Our target is an AraC-type arabinose-binding/dimerisation domain-containing protein from Actinomycetes.

Here is its sequence: MWKLTMGEAQLNAEYGIHIGRWSQYAGLHTLPFDAMWCRVPANSFTTPDRHPEFELAVVVGGDAKFTVDGDVVAAPAGTAMLLTPGEEHVIHAGTEPVSILSIYWLPEESPAAPDTSDRGEPLR

And here is the 66-residue minibinder we start from: PNVEIRIDDKGRILTFVFMLSENGIEYRRELNYDLSLSRRTGEGRRSFREYLAGIAAVIAEFAALQ

Every structure and effect here is computed rather than measured, with each effect resting on a model's assessment of the interface.

## Round 1: Y33→M and L52→F

We begin with Y33→M and L52→F, and this variant is predicted to bind less strongly than the parent sequence, our starting design. Binder L52 sits on the helix, against target L56, I103 and W105, while binder Y33, on the third strand, only grazes target P32. Phenylalanine may be too bulky at position 52, but the variant cannot be placed reliably on the target, and either substitution could be responsible. We keep neither.

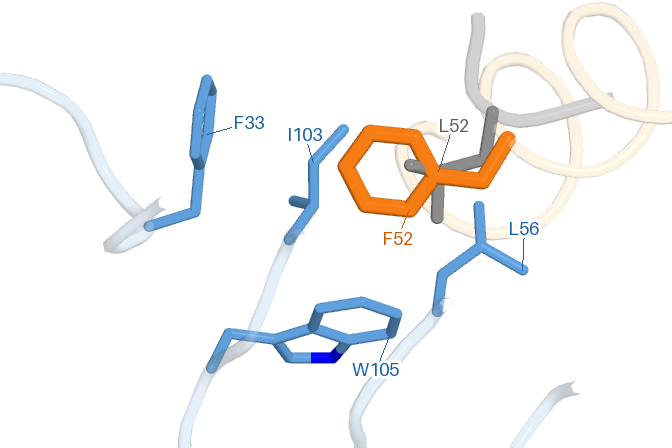
L52→F beside target F33, L56, I103 and W105, with the old side chain gray, the new one orange and target residues blue. Throughout, dashed lines are the polar contacts of just the one model drawn; only those that persist from model to model count as bonds in the text.

## Round 2: F16→L and L52→A

Following F16→L and L52→A, the modelled complex is less stable. In the parent sequence, F16 on the second strand rests against target W22 and L101. Both substitutions shrink a hydrophobic side chain, and alanine probably cannot reach the target residues that binder L52 covers. That is only an inference, because the variant's position is uncertain. The parent sequence stays.

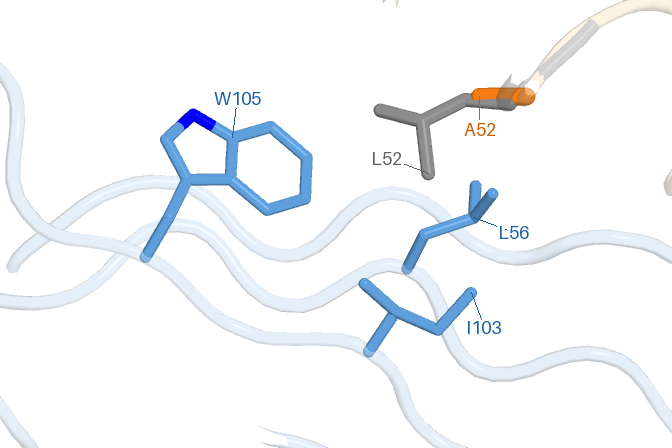
L52→A, overlaid on the earlier design's pose, with target L56, I103 and W105.

## Round 3: I7→W and R39→N

For I7→W with R39→N, predicted affinity is about level. On the binder's first strand, tryptophan keeps isoleucine's backbone hydrogen bond with target W2 and its contact with L28. It adds packing against target W2, K3, L4 and Y25, and a hydrogen bond to the A26 backbone. At binder loop position 39, asparagine still bonds to the backbone of target P32, but loses arginine's contact with W105 and salt bridge with E108. Gains and losses may cancel, and we carry neither substitution forward.

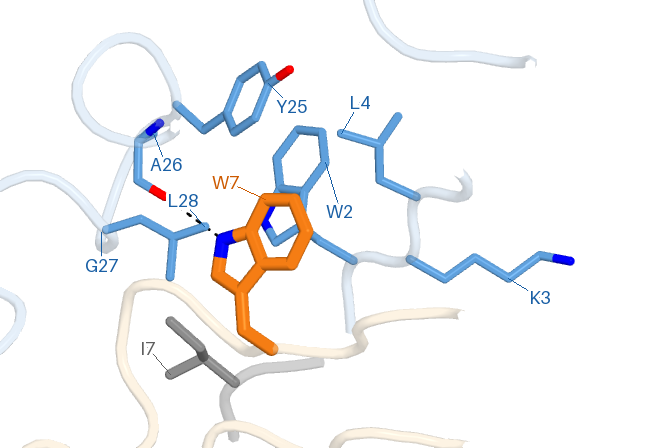
I7→W among target W2, K3, L4 and Y25 through L28.

## Round 4: I7→F and R39→Q

Next come I7→F and R39→Q, which are predicted to hurt binding. The chemistry resembles the previous pair, an aromatic ring and a neutral amide, yet no dependable arrangement emerges. We cannot tell whether the old contacts with target L28 and E108 survive, so the difference goes unexplained. Both substitutions are dropped.

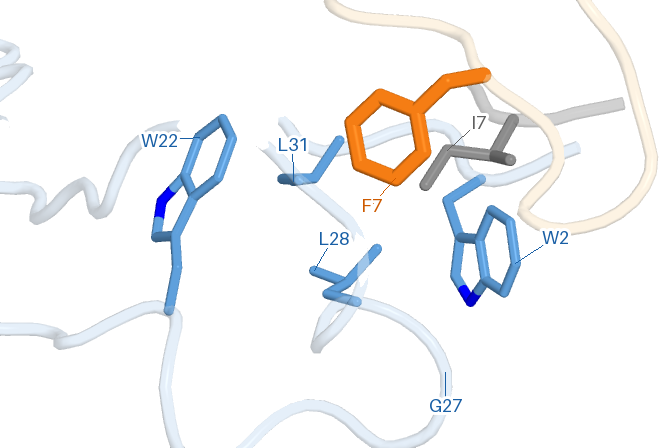
I7→F with target W2, W22, G27, L28 and L31.

## Round 5: L35→F and I55→F

With L35→F and I55→F in place, the target is expected to be engaged less well than by the parent sequence. Binder L35, in a loop, leans on target L31 and P32, and binder I55, on the helix, lightly brushes target V58, L101 and I103. Rigid rings might crowd these surfaces, though we have no trustworthy pose to check. We keep the parent sequence.

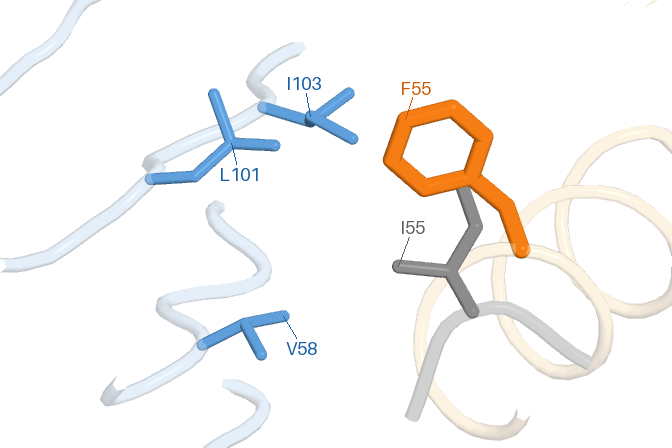
I55→F near target V58, L101 and I103.

## Round 6: L35→F and A56→S

Pair L35→F with A56→S, and the variant is predicted to bind more weakly than the parent sequence. Binder A56, on the helix, just reaches target G78 and A80, a nonpolar spot that may suit a hydroxyl poorly. Both variants carrying L35→F lack a reliable pose, which casts suspicion on it without isolating it. This pair is set aside.

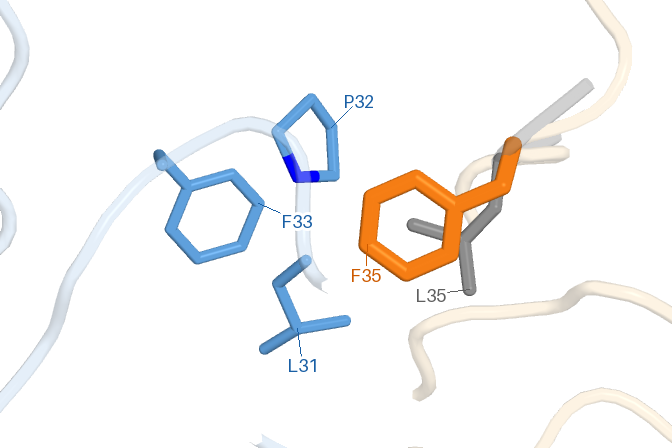
L35→F, superimposed on the earlier design's pose, with target L31, P32 and F33.

## Round 7: Y51→L and I59→F

After Y51→L and I59→F, both on the helix, the computed complex is far more stable. Binder Y51 has no consistent target contact, whereas leucine grazes target F33. At position 59, phenylalanine keeps isoleucine's contacts with target V58 and V60 and gives up G78, while binder P1 and V3 lose some packing. The ring may cover the two valines more fully, but the contacts hardly explain so large a gain. This variant becomes the parent sequence.

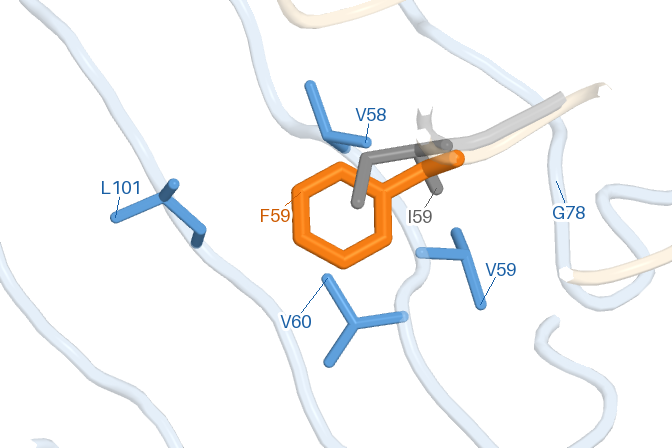
I59→F beside target V58, V59, V60, G78 and L101.

## Round 8: R6→W and F48→M

R6→W with F48→M brings a loss of predicted affinity. On the first strand, tryptophan adds target K3 to arginine's contact with M1. On the helix, methionine retains target F33 and W105 and adds P32. However, the binder shifts: its V3 loses a backbone bond with target M6, and its L14 and L35 leave target F33 and P32, respectively. Perhaps a ring at position 48 seats better against the target's aromatic pair. We keep neither substitution.

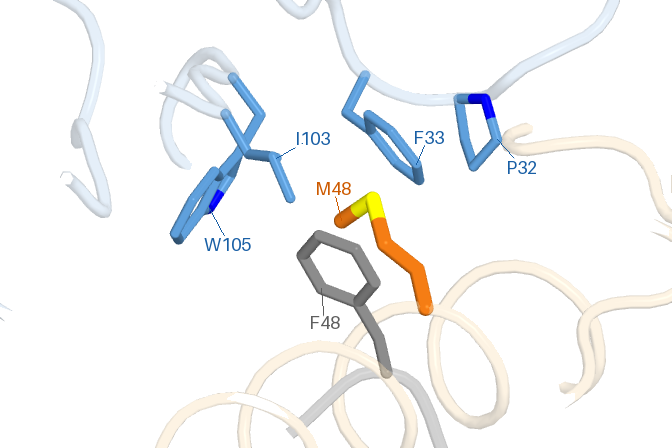
F48→M with target P32, F33, I103 and W105.

## Round 9: E4→D and F16→L

We turn to E4→D and F16→L, which together neither help nor hurt predicted binding appreciably. On the first strand, the shorter aspartate still touches target K3 but loses the salt bridge and the contact with T5. Leucine at 16 only skims target W22. Backbone bonds along the first strand are lost too, while binder V3 forms a new one with target L4, which may partly compensate. The parent sequence is unchanged.

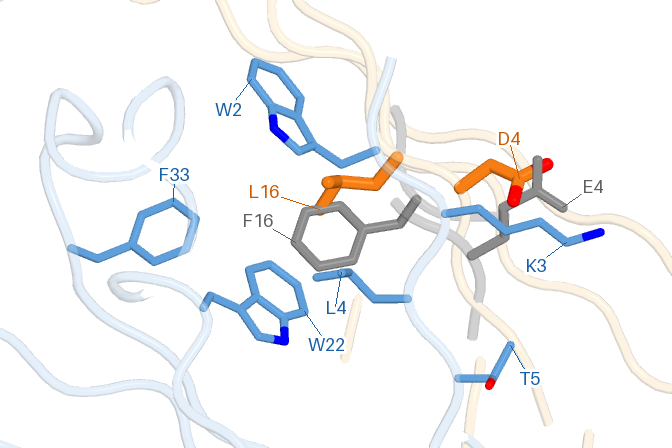
E4→D and F16→L with target W2 through T5, W22 and F33.

## Round 10: A60→S and A63→L

With A60→S and A63→L on the helix, modelled engagement of the target is worse than for the parent sequence. Serine, like alanine, scarcely meets target G78, and position 63 trades target A77 for G78. Binder V3 gains packing but loses its backbone bond with target M6. The larger leucine may nudge the helix against this target loop, though the cause is not isolated. We discard the pair.

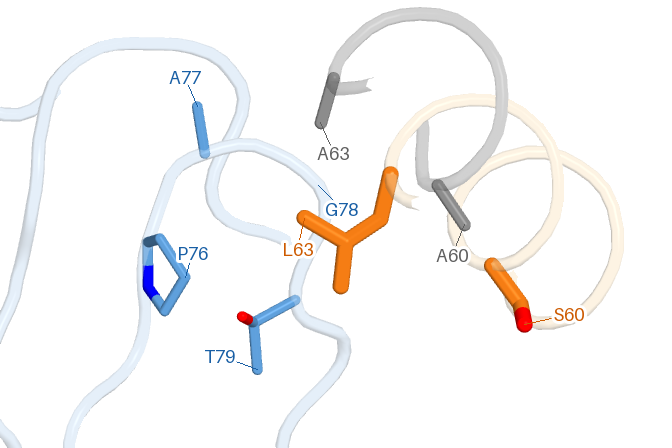
A63→L and A60→S alongside target P76, A77, G78 and T79.

## Round 11: R12→D and G42→E

The variant with R12→D and G42→E is predicted to bind far more strongly than the parent sequence. Neither loop position 12 nor helix position 42 holds a lasting target contact, before or after. Instead the pose moves, and binder I7 settles against target L4, W22 and L31, while some contacts elsewhere go. Glutamate favors a helix more than glycine does, and the pair makes the binder more negative, so the effect may come indirectly through shape or charge. Both join the parent sequence.

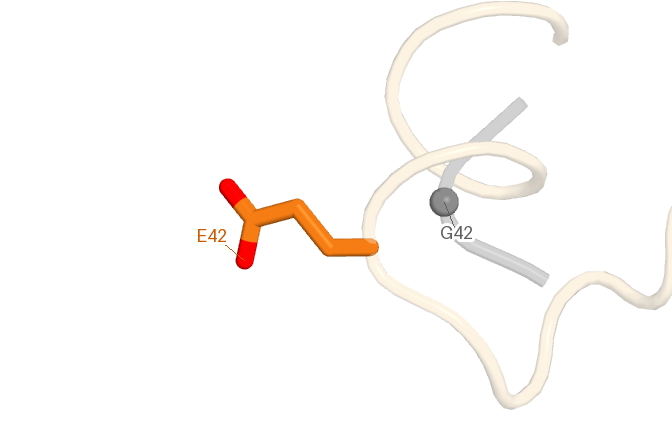
G42→E, with no target residue near enough to be drawn.

## Round 12: R6→E and R39→P

Following R6→E and R39→P, the predicted complex is far less stable. Glutamate at 6 keeps target M1 and adds K3, but proline loses all of arginine's contacts with target P32 and E108. The binder moves, and its I7 comes away from target L4, W22 and L28. Proline restricts the backbone and cannot donate a hydrogen bond, so it may distort the loop, although the charge reversal at 6 could also contribute. Neither is retained.

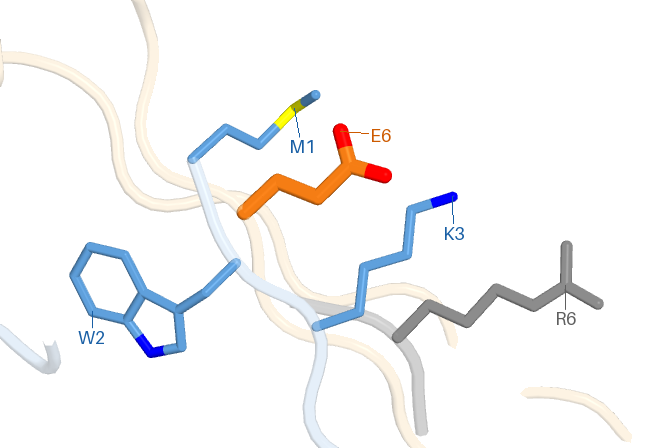
R6→E near target M1, W2 and K3, with the old binder overlaid on the new pose.

## Round 13: D8→S and D9→K

D8→S with D9→K leaves predicted affinity about the same. Both lie on the first strand. Serine preserves the contact with target M1, while lysine gives up aspartate's hydrogen bond to target T30, and binder L35 also loses touch with T30. That hydrogen bond therefore seems dispensable here. We stay with the parent sequence.

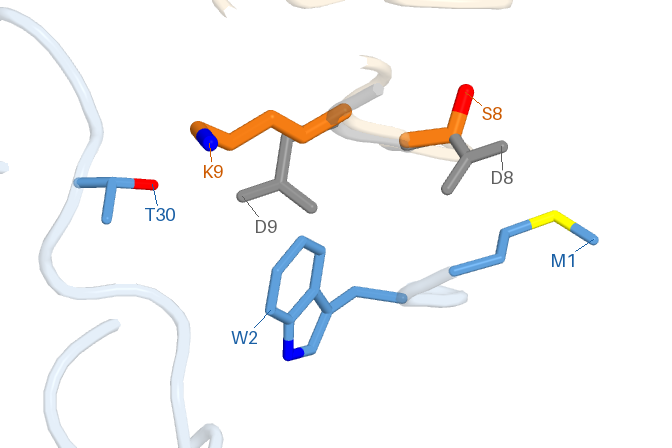
D9→K and D8→S with target M1, W2 and T30.

## Round 14: E4→D and D9→M

Now consider E4→D and D9→M, which hurt computed binding. Aspartate at 4 gains a hydrogen bond to target T5 but leaves K3, and methionine at 9 loses the bond to target T30. That bond also disappears in round 13 without a net penalty, so a likelier cause is the lost K3 contact, or binder I7 slipping off target L28. The pair is dropped.

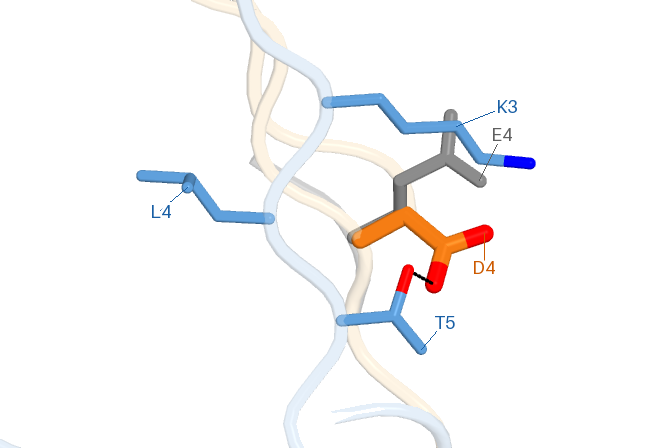
E4→D beside target K3, L4 and T5.

## Round 15: V3→H and A60→T

With V3→H and A60→T, the binder is expected to engage the target about as well as the parent sequence does. Histidine on the first strand firms up a marginal contact with target V60, and threonine's hydroxyl reaches the backbone of target G78. Meanwhile binder F59 loses target L101, and binder A63 loses target A77. These changes plausibly offset each other, and we adopt neither substitution.

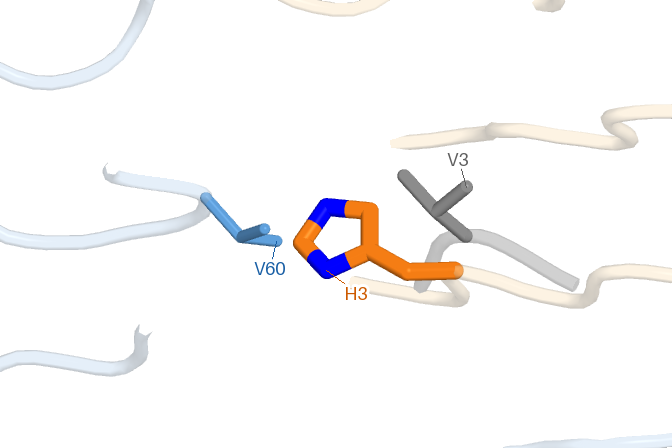
V3→H next to target V60.

## Round 16: R39→I and A56→V

Combine R39→I with A56→V, and the variant is predicted to bind more strongly than the parent sequence. Where alanine makes only slight contact, valine nestles against target L56 and A80, plausibly filling nonpolar space. Isoleucine surrenders arginine's hydrogen bond to target P32 and salt bridge with E108, while binder V3 regains its backbone bond with target M6. We cannot divide the credit, and both substitutions enter the parent sequence.

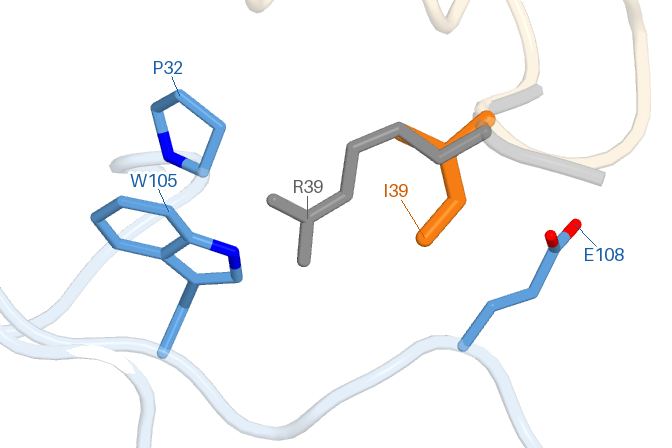
R39→I with target P32, W105 and E108.

## Round 17: E4→V and F59→L

After E4→V and F59→L, the modelled complex is less stable. Valine keeps target K3 and adds T5, but removes a negative charge beside that lysine. Leucine meets the same target residues as phenylalanine, V58, V60 and L101, perhaps covering them less fully. Despite gains elsewhere, binder V3 loses both its backbone bond and its packing with target M6. The parent sequence stands.

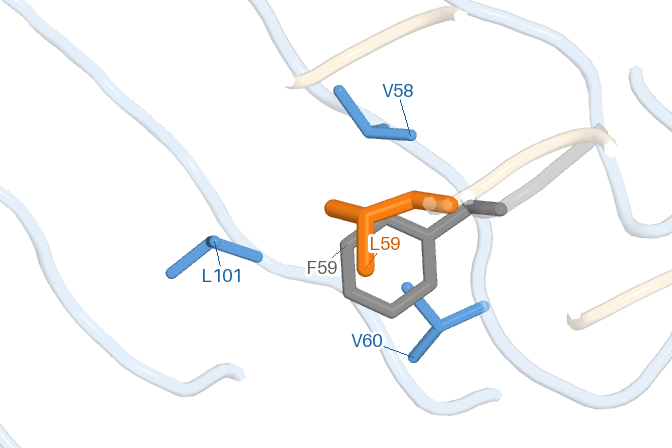
F59→L against target V58, V60 and L101.

## What the predictions favor

The best design overall comes from round 16 and is predicted to bind far better than the start. It carries R12→D, R39→I, G42→E, Y51→L, A56→V and I59→F.

Here is its sequence: PNVEIRIDDKGDILTFVFMLSENGIEYRRELNYDLSLSIRTEEGRRSFRELLAGIVAVFAEFAALQ

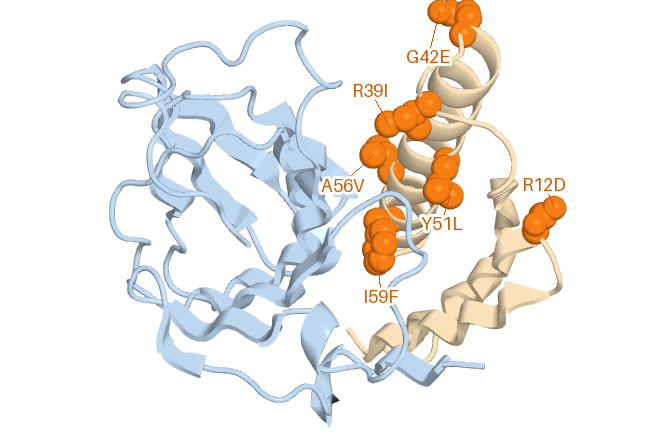
The whole final complex, with the target pale blue, the binder pale orange and side chains that differ from the start as orange spheres.

So what does this target want? The predictions favor a binder strand paired with the target's N-terminal segment, with binder V3, I5 and I7 making backbone hydrogen bonds to target M6, L4 and W2, respectively. Their hydrophobic side chains cover a surface including target W22, L28, L31 and W37. Binder L14, F16, Y33 and L35 line the target loop from T30 to F33.

They also favor a hydrophobic helix face with well-matched sizes: phenylalanine at 48 against target F33 and W105, leucine at 52 against L56 and W105, isoleucine at 55 against F33 and I103, valine at 56 against L56 and A80, and phenylalanine at 59 against V58, V60 and L101. Leucine at 51 and acidic residues at 12 and 42 accompany the largest gains, despite little or no direct contact. Position 39 need not be arginine, and binder R45 supplies the final salt bridge to target E108.

Because substitutions come in pairs, advice on any one position is tentative. Still, the predictions argue against phenylalanine at 35 or 55, phenylalanine or alanine at 52, proline at 39, leucine at 63, and removing the rings at 48 and 59.